# Shaping a minibinder for GreA

The target is the Bacillota transcription elongation factor GreA, or possibly one domain of it: MVRVTLSEASFNSLIKHLVKVEEEKKELIEKYFLEPSKERNEFEKLIEDYIKHIEQLVRNAKKTQNLDNRLPFVTIGSEVEVLDLSYQEVFKYRIVNPFQINIKEGDVSFLSPMGKSLLLKKVGDEIEVRAPGGVFFYKVKSIQLLQGEIE

The starting design is a helical minibinder of 93 residues: MSEEEELDREEFELRRGFQRLLQAAMVLELEAPEDVGNVADLTLEQLEEAIRRYREHFEELVREEPTPEYEEFFREFRRLEREARRLLRRRGR

Folding the sequences together gives this model.
């Protein structure tokens, strides 16, 4: 079993993130998914699976003094570089919670088609994003955890 | 490079430009008027029509929320519309 190495800063950020995600799950349901629906069930499955992956990462990771912020898979709060496979163009996105106050250019909600498709993907994964306007094909090139939540 | 090869390259660049605008619209969560599927599968005539319809639709959606981001977005749409019409004329339709 190969253990993932995380910087101490990334490890601590992920611990805080787990606590925050549980609180925000309730708020997201109340705001966007109050009524029982197929979409609510899909959201609950998505977020529960996400939490399990973060828990496993934290449980199994080795901490390092290295300042490398790379992550083994896409998380909320991470910056993701993708390659458009149809046209060989590189794009950079930050996956965000829709409650985030300071939304910036390049921020993508984890509830959007793009964000849902990227969440939990690994470097090298190829994805198809089916959105209401077209179909897009990407390859994940890099994943980094940004420290930007404190500012 | 032959004239036919040059036209093929220009059509590829046109499709790439429209793909980029559709991606931007998706990130901005703008509701699209239709689903064009894979841009590569559109004929040049279909591509010109789609670019025009999408621009008109998005302009209506954001009419009351002007931003510098939308200004650049629509400037690029109009550039692609002109390019699509130019290529259609060169192909004879």

The site on GreA consists mostly of strands and loops. It offers aromatic side chains (Y87, F91, Y93, F136, Y138), acidic D84 and E89, and a turn at P132 and G133. The binder lays its first helix across this surface, and the following loop runs beside the turn.

All structures and binding effects here come from computation, and only experiments could confirm them. Each design is compared with the parent, the best design so far. Residues belong to the binder unless marked as the target's.

## Design 1

Q: What do F12D and V39L do?

A: The design is predicted to bind much more weakly. In the parent, F12 on the first helix rests against target Y87, which loop residue V39 only grazes. Aspartate probably makes a poor partner for that ring, but the variant has no reliable pose to confirm this.

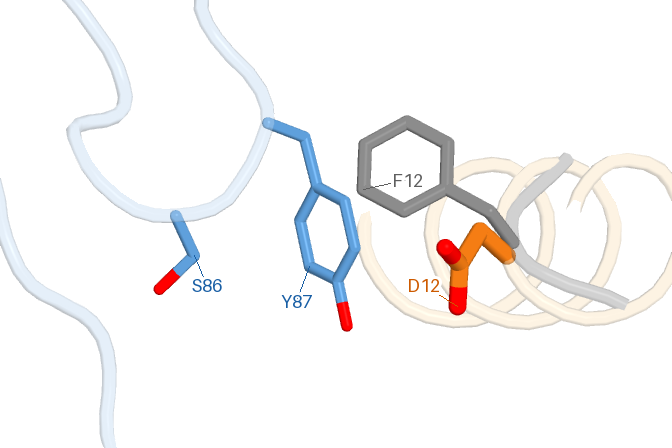
F12D is laid onto the parent's pose near target S86 and Y87, with the old side chain gray, the new one orange and target residues blue. Here and below, any dashes link polar atoms that lie close in one sampled model; some don't hold up in repeat predictions, and the text doesn't count them.

## Design 2

Q: How do L22W and Q23V fare?

A: They are expected to reduce affinity sharply. L22 lies against target F136, while Q23 sits among the aromatic rings and hydrogen-bonds to target Y93 and Y138. Valine cannot make those bonds and tryptophan may be too bulky, though the new arrangement is uncertain.

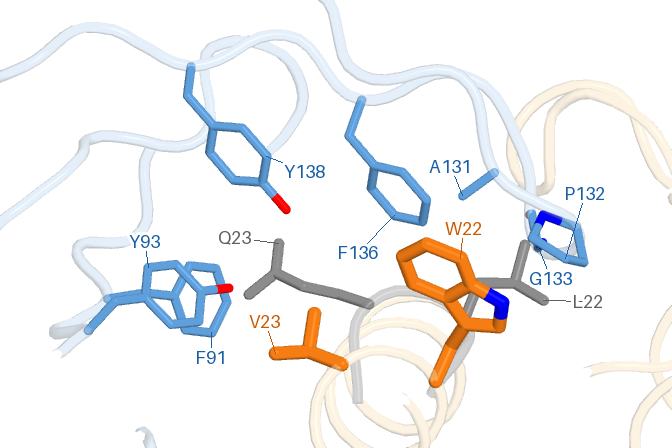
Q23V and L22W are shown with target F91, Y93, F136 and Y138.

## Design 3

Q: What follows from F12I with Y54R?

A: The pair is predicted to destabilize the complex greatly. It removes the ring that meets target Y87 and, on the second helix, the tyrosine that hydrogen-bonds to the backbone of target G133. Either loss could matter, and no dependable pose emerges.

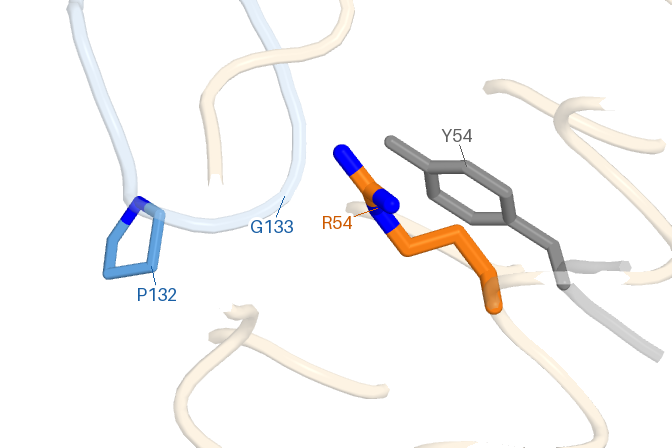
Y54R appears beside target P132 and G133.

## Design 4

Q: What if F12I comes with A32N?

A: Predicted binding is much weaker, with the binder's placement unresolved. Loop residue A32 only brushes target P132 and G133 in the parent. Losing F12's contact with target Y87 is a recurring suspect, although F12 is never changed alone.

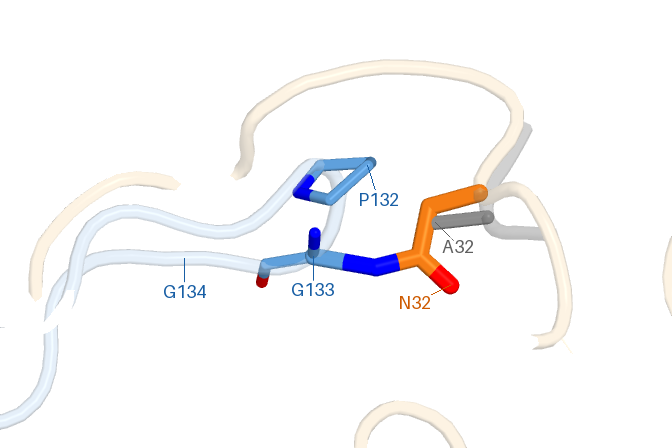
A32N is shown by target P132, G133 and G134.

## Design 5

Q: What is the effect of R20V and D35N?

A: The design is predicted to bind more weakly. R20 forms a salt bridge with target E89 and leans on target F91, whereas D35 merely skims the turn. Valine gives up the charge pairing, a plausible cause, though the new contacts cannot be trusted.

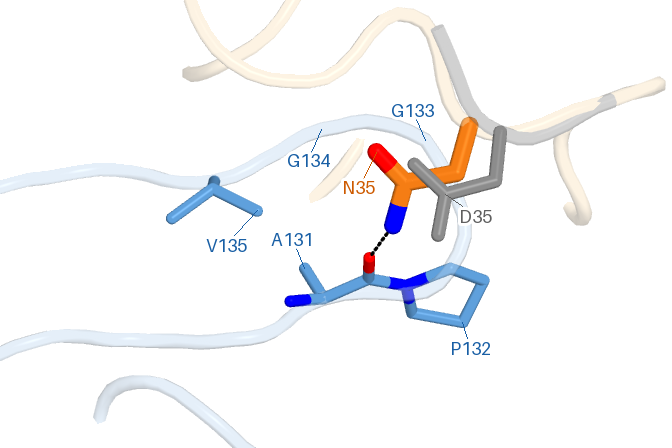
D35N is drawn with target residues A131 through V135.

## Design 6

Q: How about L22K with M26L?

A: A large drop in affinity is expected, and the variant finds no convincing position. Both parent residues touch target F136, and M26 also reaches target M114, V129 and A131. This nonpolar patch may suit neither lysine's charge nor leucine's branched shape at position 26.

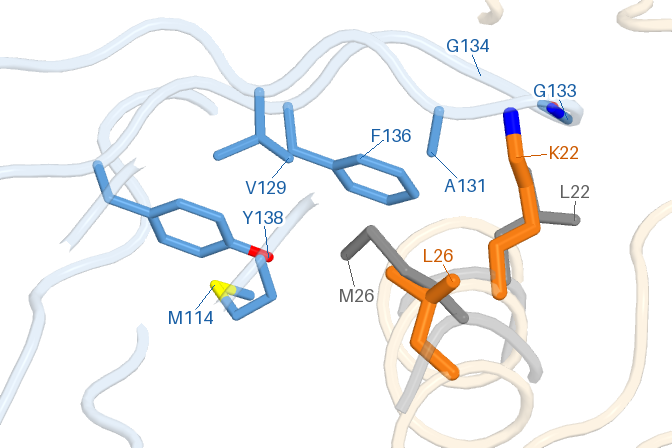
M26L and L22K are laid onto the parent's pose near target M114, V129, A131 and F136.

## Design 7

Q: What do G37I and Y70R do?

A: The design is predicted to bind much more tightly and becomes the parent. I37 keeps glycine's backbone hydrogen bond to target V135 and adds packing against target G133. Nearby, A32 gains contact with target P132 and N38 with target V135, while V27 leaves target V108.

The loop may fit more closely, but neither substitution can take sole credit. Position 70, on the third helix, has no lasting target contact before or after, so contacts cannot explain any part it plays.

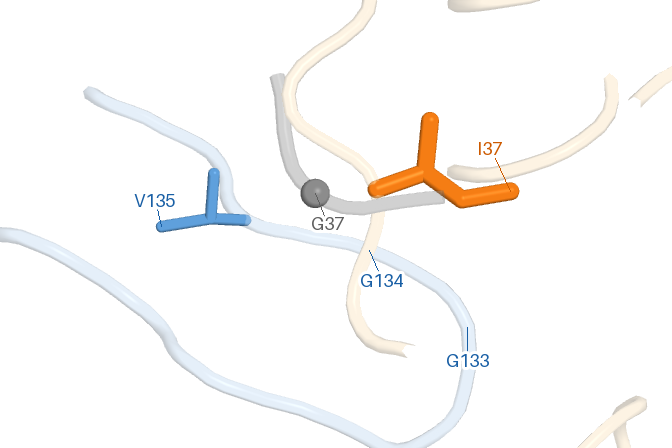
G37I is shown with target G133, G134 and V135.

## Design 8

Q: How does this parent respond to M26L and D35T?

A: The substitutions are predicted to destabilize the complex severely. L26 keeps target F136 and picks up target P113, but loses target M114, V129 and A131. T35 stays peripheral, A32 leaves target P132, and V27 regains target V108. Methionine's longer, flexible chain seems to fill this patch better.

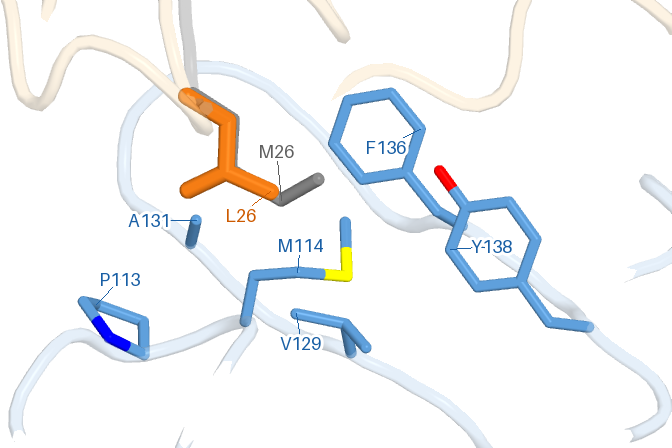
M26L is drawn among target P113, M114, V129, A131 and F136.

## Design 9

Q: What happens with L22I and V39S?

A: Much weaker binding is predicted. Isoleucine remains nonpolar, but it branches nearer the backbone and may meet target F136 less well than leucine. Serine also alters a faint contact with target Y87. Without a reliable pose, the cause stays open.

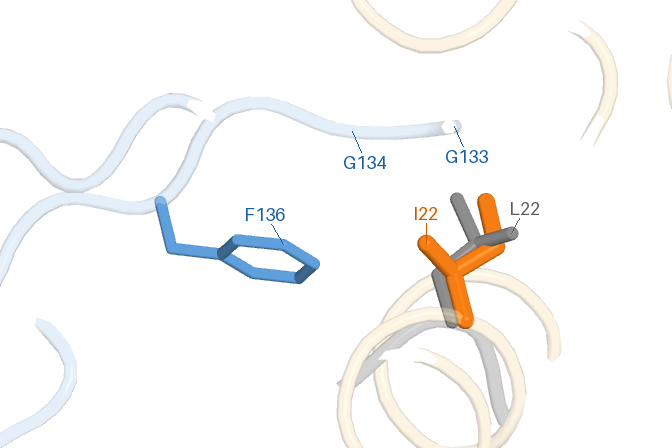
L22I is laid onto the parent's pose near target G133, G134 and F136.

## Design 10

Q: Where do L22N and I37L lead?

A: They are expected to reduce affinity greatly, leaving the binding geometry unclear. Asparagine puts a polar group where leucine covers target F136. L37 could in principle keep the backbone bond to target V135, so position 22 is the likelier culprit.

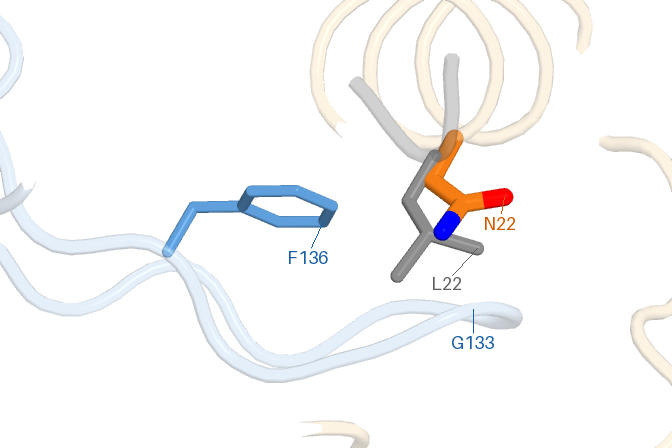
L22N appears with target G133 and F136.

## Design 11

Q: What comes of Q19N and Y54H?

A: Predicted affinity is about the same, and the parent stays. N19 preserves packing against target Y87 and F136 and adds a hydrogen bond to target D84. H54 loses tyrosine's bond to the backbone of target G133. These changes may cancel, or each may matter little.

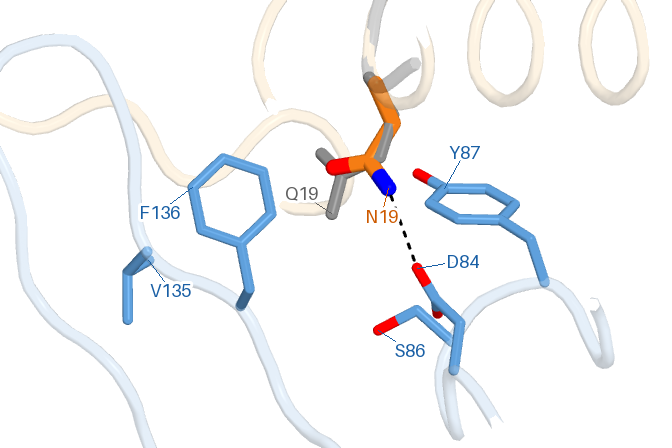
Q19N is shown with target D84, Y87 and F136.

## Design 12

Q: How do L22Q and E29D fare?

A: The complex is predicted to be far less stable, with no trustworthy pose. Glutamine brings an amide to the nonpolar contact with target F136, and aspartate shortens the loop side chain that reaches target S112. Both could contribute.

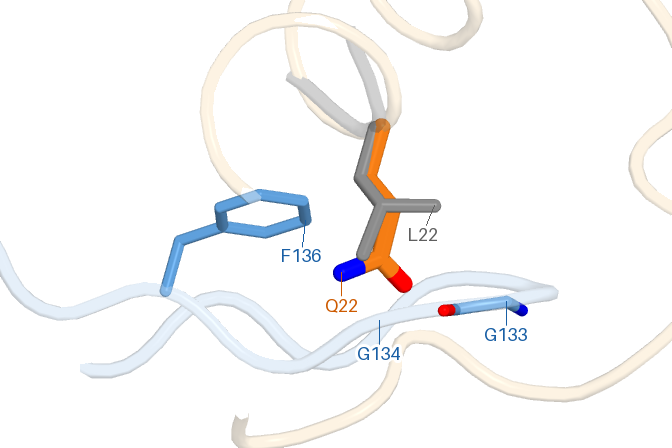
L22Q is laid onto the parent's pose beside target G133, G134 and F136.

## Design 13

Q: What about F12M with R15A?

A: The design is predicted to bind more weakly. A15 still meets target Y87, but M12 hardly reaches it, suggesting that phenylalanine's flat ring fits better. R16 also loses a salt bridge with target E89, while V27 regains target V108.

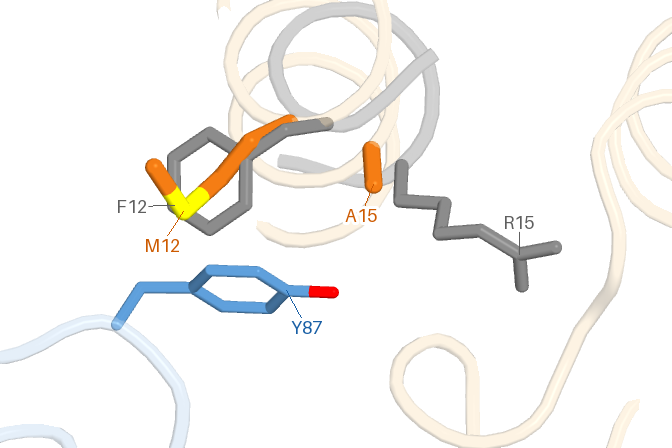
R15A and F12M are drawn with target Y87.

## Design 14

Q: What is the effect of I37G and A40E?

A: They are expected to enhance affinity, and this design becomes the parent. Where A40 only grazes target Y87, the longer, polar E40 contacts and hydrogen-bonds to target S86. The restored G37 gives up packing against target G133 but keeps its backbone bond to target V135.

Hydrogen bonds also appear between Q19 and target D84, and between the backbones of V36 and target G133. V27 returns to target V108, while N38 leaves target V135. The added polar contacts may outweigh the lost packing.

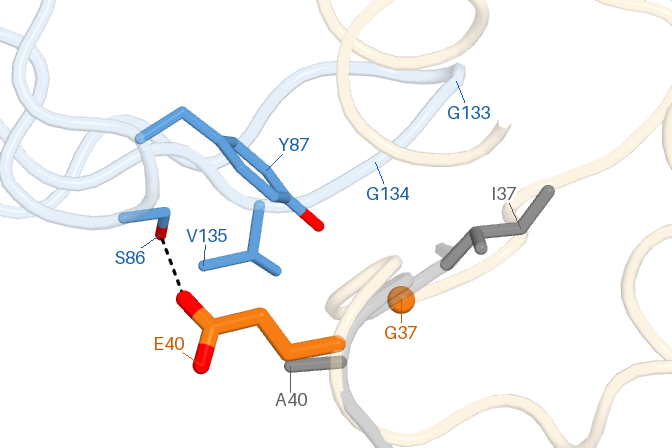
I37G and A40E are shown with target S86, Y87, G133 and V135.

## Design 15

Q: What follows from R20L and D35E?

A: The pair is predicted to destabilize the complex strongly. L20 touches target E89 and F91 but cannot replace the salt bridge, and E35 remains marginal. The hydrogen bonds from Q19, V36 and E40 to the target also vanish, although V36 now rests against target G133, hinting at a wider shift.

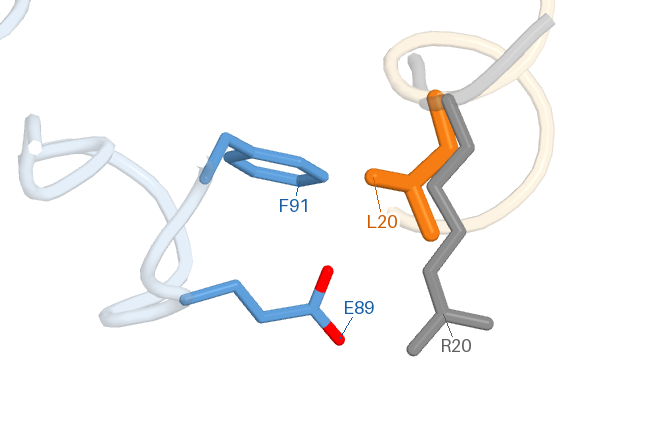
R20L appears beside target E89 and F91.

## Design 16

Q: What do Q19W and G37W do?

A: The design is predicted to bind far more weakly and cannot be placed with confidence. In the parent, Q19 bonds to target D84 and G37 pairs with the backbone of target V135. Tryptophan may crowd either spot.

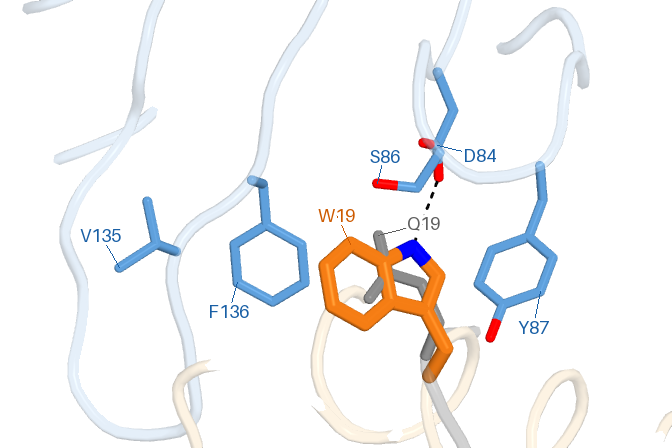
Q19W is drawn with target D84, Y87 and F136.

## Design 17

Q: How about Q19F with E34Q?

A: Affinity is expected to stay essentially unchanged, so the parent is kept. F19 lies against target D84, Y87 and F136, and position 34 still only skims the turn. Nonpolar packing may offset the lost hydrogen bonds from Q19 to target D84 and from E40 to target S86.

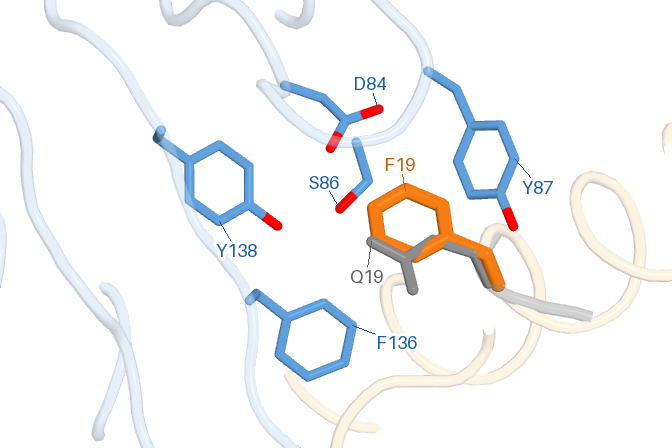
Q19F is shown among target D84, Y87, F136 and Y138.

## What GreA wants from a binder

The best overall is design 14, which carries A40E and Y70R and is predicted to bind much more tightly than the start: MSEEEELDREEFELRRGFQRLLQAAMVLELEAPEDVGNVEDLTLEQLEEAIRRYREHFEELVREEPTPEREEFFREFRRLEREARRLLRRRGR

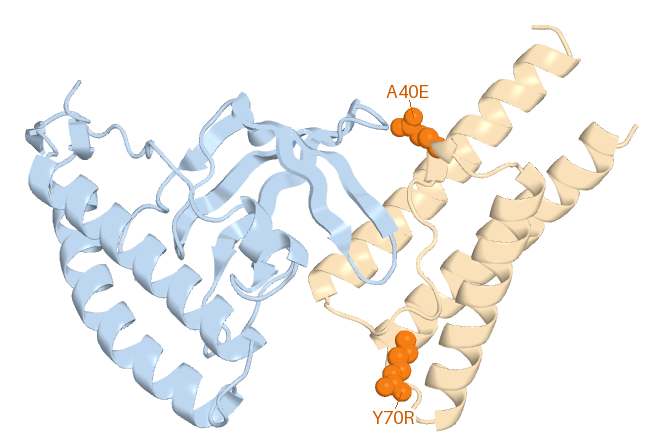
The final complex shows the target in pale blue and the binder in pale orange, with side chains that differ from the start as orange spheres.

Because substitutions come in pairs, preferences at single positions are inferences. On the first helix, the predictions favor aromatic F12 against target Y87, positive R16 and R20 by target E89, leucine at 22 on target F136, Q23 bonding to target Y93 and Y138, and flexible M26 in the nonpolar patch. Position 19 appears to accept glutamine, asparagine or phenylalanine.

In the loop, they favor backbone pairing of V36 and G37 with target G133 and V135, plus a glutamate at 40 that reaches target S86. R70 is worth keeping, although its role is unexplained.

The predictions argue against replacing F12, L22 or Q23, putting leucine at 26, removing the charge at 20, or placing tryptophan at both 19 and 37.